Fitting two helices to a 2Fe-2S protein

How can a small helical binder cover both loops rich in cysteine and serine and a helical patch crowded with aspartates? The loops offer backbone groups and modest nonpolar surfaces, while the aspartates are costly to bury without partners. This site belongs to a 2Fe-2S iron-sulfur cluster binding domain-containing protein from Paraburkholderia elongata. All structures and binding effects here come from calculation, not experiment.

Target: MSNINPIENQPHAESVLADVQTVASLVLTTREGLTHRLEARPGLSVMEIIRDAGIDELLALCGGSCSCATCHVYIDPEFEGRLGRMSDDENDLLDAASNRKANSRLSCQLLFRDELEGLKVTIAQD

Starting 64-residue minibinder: QIRKIILLIISQIETLRRAIRKFLKKVKSSHHGVSKKEREEFIKKLRRLIRKFIETIIEKIRQL

Each step makes swaps in the binder and is compared with the parent sequence, the best design so far. Binder positions 4 to 22 lie in helix 1, and 45 to 60 in helix 2.

Step 1. What follows from L to E at position 8, K to R at 45 and K to S at 52?

Prediction: The modelled interaction gets much weaker, with no reliable pose. In the parent, L8 rests against target L61, C62 and C68, K45 pairs with target D95, and K52 hydrogen-bonds to the target's S65 backbone. Burying glutamate's charge may be costly, as may shortening K52.

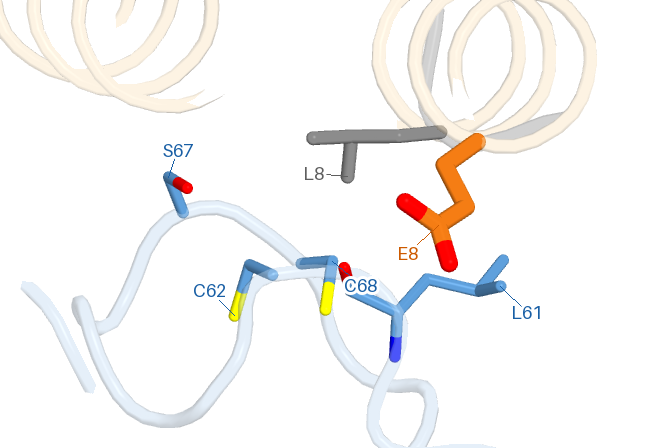
L to E at 8, overlaid on the parent's pose, with the old side chain gray, the new one orange and target L61, C62, S67 and C68 blue. Each close-up shows one of several predicted models, with close polar atoms joined by dashes; only those that persist from model to model count as bonds in the text.

Step 2. How about L to D at position 7 with Q to N at 12?

Prediction: The calculation is essentially indifferent, so the parent stays. D7 still touches target L61 and N12 keeps the hydrogen bond to the target's S67 backbone, although binder T56 loses its bond to target S65.

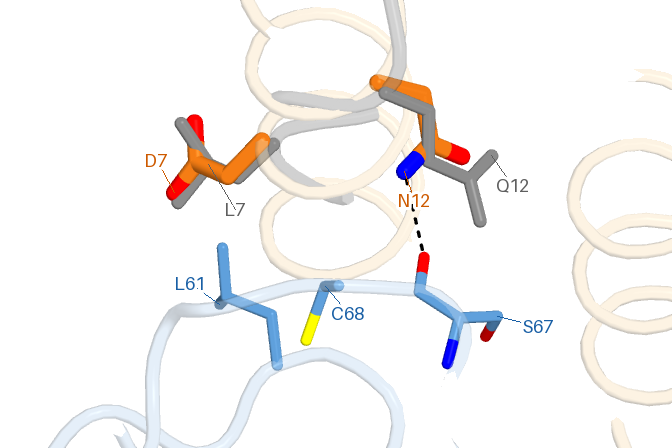
L to D at 7 and Q to N at 12, near target L61, S67 and C68.

Step 3. What about T to I at position 15, L to F at 49 and F to L at 53?

Prediction: This is strongly disfavored by the calculation, which finds no dependable placement. T15 only grazes target L93 and A96, while L49 and F53 both lean on target L93. All three replacements are hydrophobic, so shape may be the difficulty.

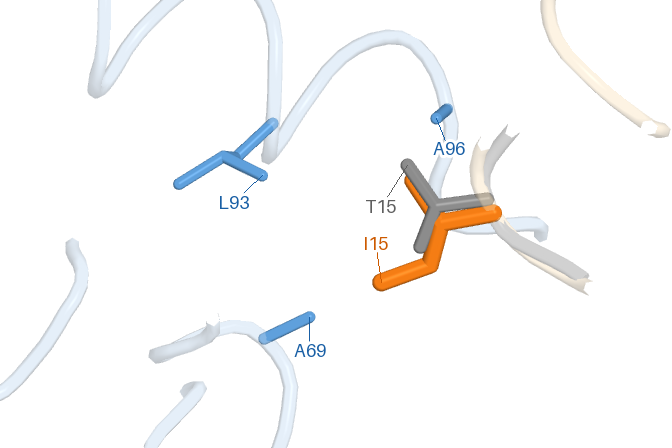
T to I at 15, near target A69, L93 and A96.

Step 4. What comes of L to I at position 7 and K to N at 45?

Prediction: A large predicted loss, and the pose becomes uncertain. Short, neutral asparagine cannot reproduce K45's salt bridge to target D95, and isoleucine may sit differently against target L61.

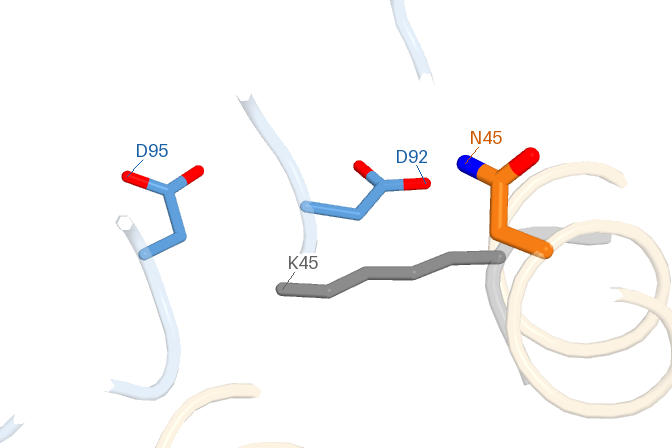
K to N at 45, near target D92 and D95.

Step 5. How does the binder respond to L to R at position 8 and K to H at 60?

Prediction: It is predicted to bind far more weakly, without a trustworthy pose. A charge again replaces L8 at a largely nonpolar patch, and histidine may not reach target C62 as K60 does.

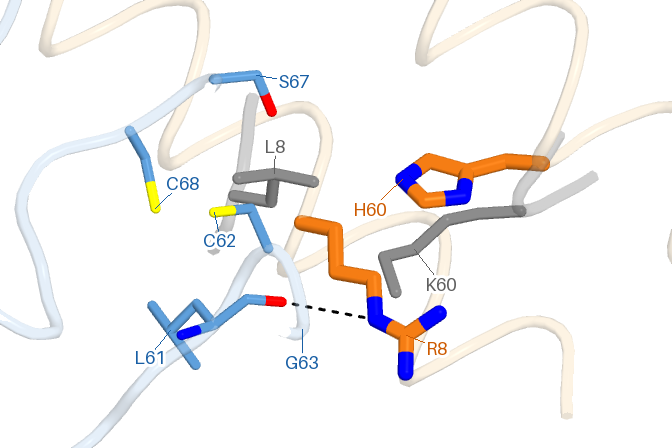
L to R at 8 and K to H at 60, near target L61, C62, G63 and C68.

Step 6. What do K to R at position 4 and S to V at 11 do?

Prediction: The modelled interaction gets stronger, and this becomes the parent sequence. Like lysine, R4 lies near the positive target R51, but it adds a hydrogen bond to the target's L59 backbone and contact with L61. V11 settles against target T70, which serine only brushed, and binder Q12 gains a second bond to target S67. Either swap could account for the gain.

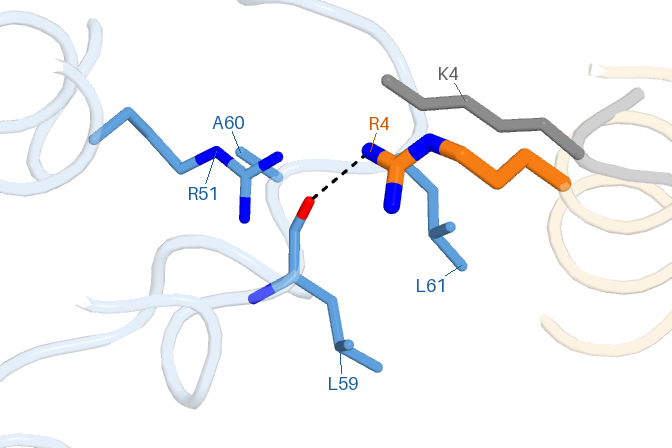
K to R at 4, near target R51, L59, A60 and L61.

Step 7. What happens with L to I at position 8 and R to Q at 48?

Prediction: A large predicted loss, with no credible pose. Glutamine cannot form R48's salt bridge to target D92. Isoleucine branches closer to the backbone than leucine and may fit poorly against target L61, C62 and C68.

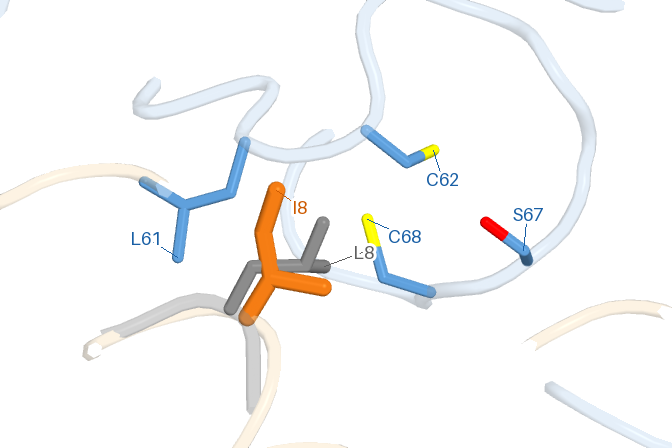
L to I at 8, overlaid on the parent's pose, near target L61, C62 and C68.

Step 8. And A to L at position 19, K to R at 45 and F to M at 53?

Prediction: The variant is predicted to bind more tightly and becomes the parent. L19 reaches across to target A96, which alanine scarcely met. R45 forms a salt bridge with target D92, which K45 merely touched in the previous parent, and binder R48 moves from that aspartate to target D89. These changes plausibly outweigh M53's loss of packing on target S67 and L93. Evidently R45, also present in step 1, is acceptable in this company.

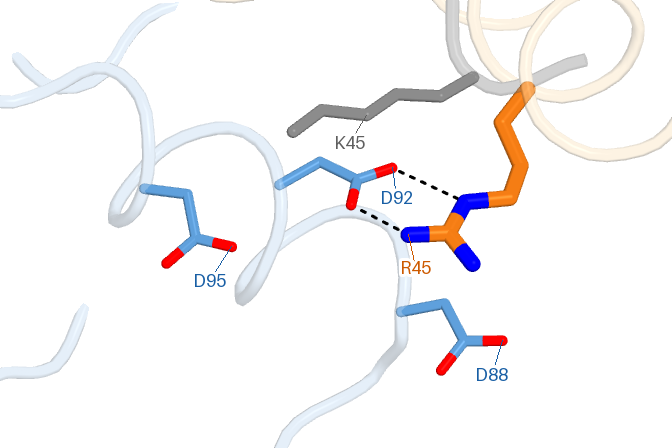
K to R at 45, near target D88, D92 and D95.

Step 9. What results from Q to E at position 12 and R to F at 45?

Prediction: The pair is heavily disfavored by the calculation, and the parent stands. E12 still bonds to the target's S67 side chain but not its backbone, perhaps because glutamate lacks an amide donor. F45 trades a salt bridge for contact with target D89 and D92, whose charges it cannot offset.

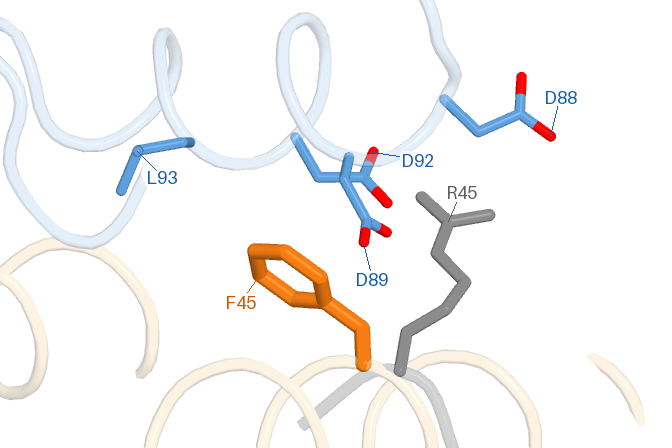
R to F at 45, near target D88, D89, D92 and L93.

Step 10. How do R to K at position 4, L to F at 8 and R to L at 18 fare?

Prediction: The modelled interaction gets far weaker. F8 keeps leucine's partners, but K4 loses steady contact with the target, and L18 touches target A96 without arginine's hydrogen bond to its backbone. Losing both arginines' backbone bonds is a plausible cause.

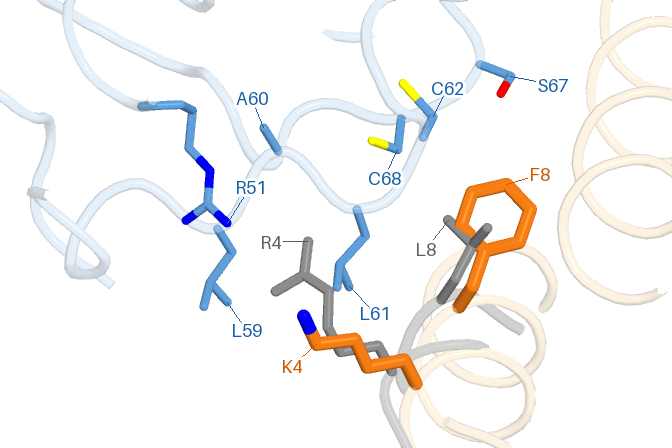
R to K at 4 and L to F at 8, near target R51, L59, L61, C62 and C68.

Step 11. What of L to V at position 49 with T to I at 56?

Prediction: Much weaker binding is predicted. The shorter V49 leaves target L93 and hardly reaches S67. I56 still meets target C62 but lacks the hydroxyl that bonded to target S65 and S67.

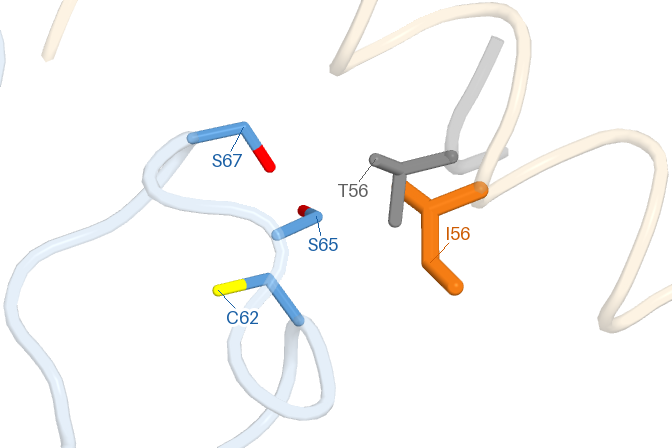
T to I at 56, near target C62, S65 and S67.

Step 12. What is the effect of V to F at position 11, R to E at 48 and K to Y at 60?

Prediction: A large predicted loss. F11 adds target L59 and L61 to its contacts, and Y60 moves from target C62 to bond with the L61 backbone. But binder L8 loses target C62 and C68, suggesting that the rings displace it, and E48 forfeits the salt bridge to target D89.

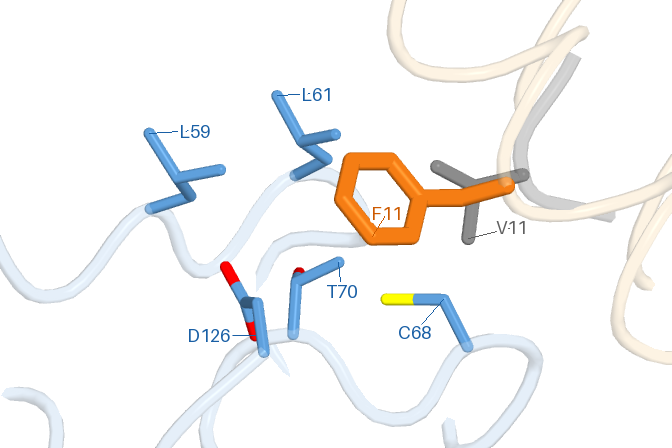
V to F at 11, near target L59, L61, C68 and T70.

Step 13. How about V to R at position 11, R to E at 48 and L to E at 49?

Prediction: The calculation strongly disfavors these swaps and gives no reliable pose. Charges replace the nonpolar contacts with target T70 and L93, and two glutamates now face an acidic patch that probably repels them.

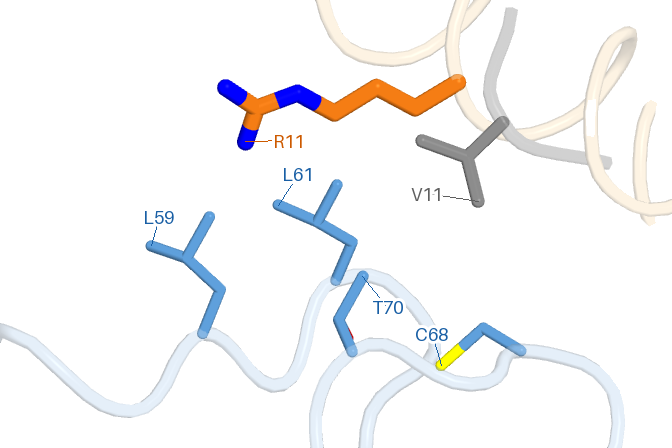
V to R at 11, near target L59, L61, C68 and T70.

Step 14. What comes of V to A at position 11 and K to F at 60?

Prediction: The design is predicted to bind much more weakly. A11 loses hold of target T70, while F60 keeps lysine's contact with target C62. Binder R4 shifts its backbone bond from target L59 to L61. The lost valine packing may contribute, though these modest changes hardly explain so large a drop.

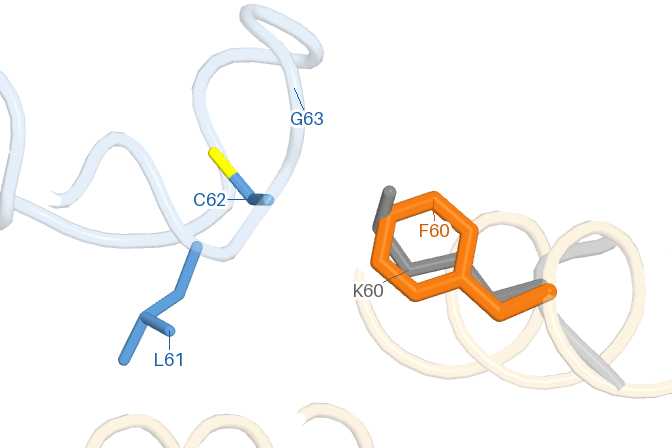
K to F at 60, near target L61, C62 and G63.

Step 15. What follows from Q to M at position 12, R to Y at 18 and L to E at 19?

Prediction: The modelled interaction weakens sharply, leaving the pose uncertain. Methionine cannot replace Q12's hydrogen bonds to target S67, tyrosine may miss R18's bond to the target's A96 backbone, and E19 brings negative charge toward the aspartates.

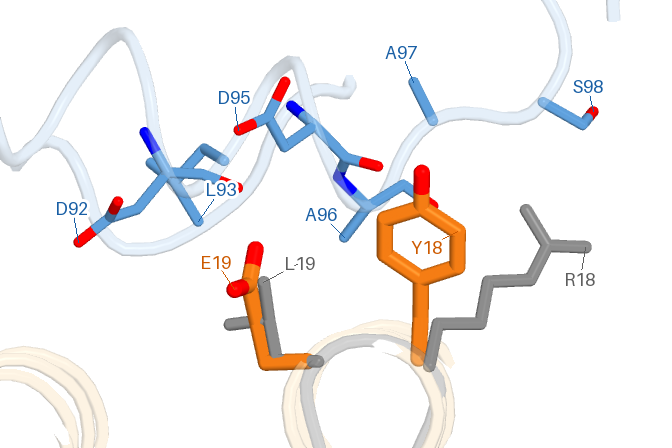
R to Y at 18 and L to E at 19, overlaid on the parent's pose, near target D92, D95 and A96.

Step 16. What do V to I at position 11, Q to N at 12 and R to E at 21 do?

Prediction: There is no appreciable change, and the parent is kept. I11 preserves the packing on target T70, and position 21 makes no lasting target contact either way. N12 loses both hydrogen bonds to target S67, which suggests that they are not essential.

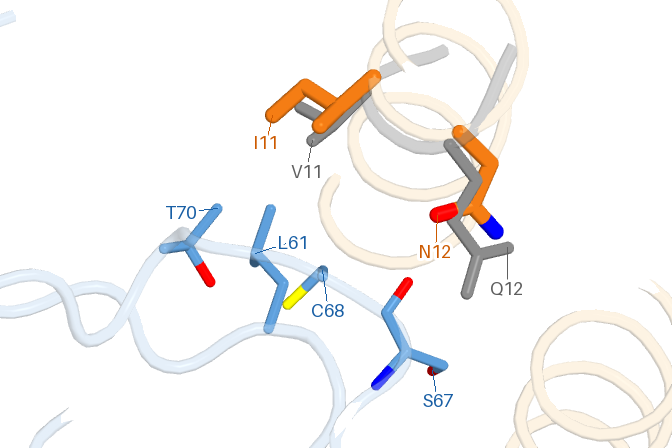
V to I at 11 and Q to N at 12, near target L61, S67, C68 and T70.

The best design comes from step 8 and carries R4, V11, L19, R45 and M53. It has a confidently modelled interface and is predicted to bind far more tightly than the start.

Final sequence: QIRRIILLIIVQIETLRRLIRKFLKKVKSSHHGVSKKEREEFIKRLRRLIRKMIETIIEKIRQL

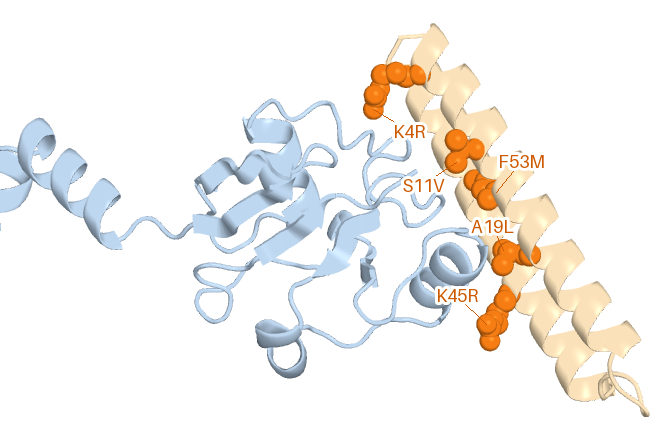
The final complex, with the target pale blue, the binder pale orange and the changed side chains as orange spheres.

Because swaps came in groups, the preferences at single positions are inferences. Along the target's loops, the predictions favor leucine at binder position 8 against L61, C62 and C68, valine or isoleucine at 11 against T70, and arginine at 4 reaching the L59 backbone. They also favor a neutral amide at 12, threonine at 56 bonding to target S65 and S67, and lysine at 60 against target C62. Binder position 7 tolerates aspartate.

Around the target's acidic patch, the predictions favor positive side chains, with binder R45 facing D92, R48 and K52 facing D89, and K22 facing D95. Binder L49 covers target L93, while R18 and L19 meet target A96. They argue against charges at binder positions 8, 11 and 49, against rings at 11 and 60, and against acidic or neutral replacements at 45 and 48.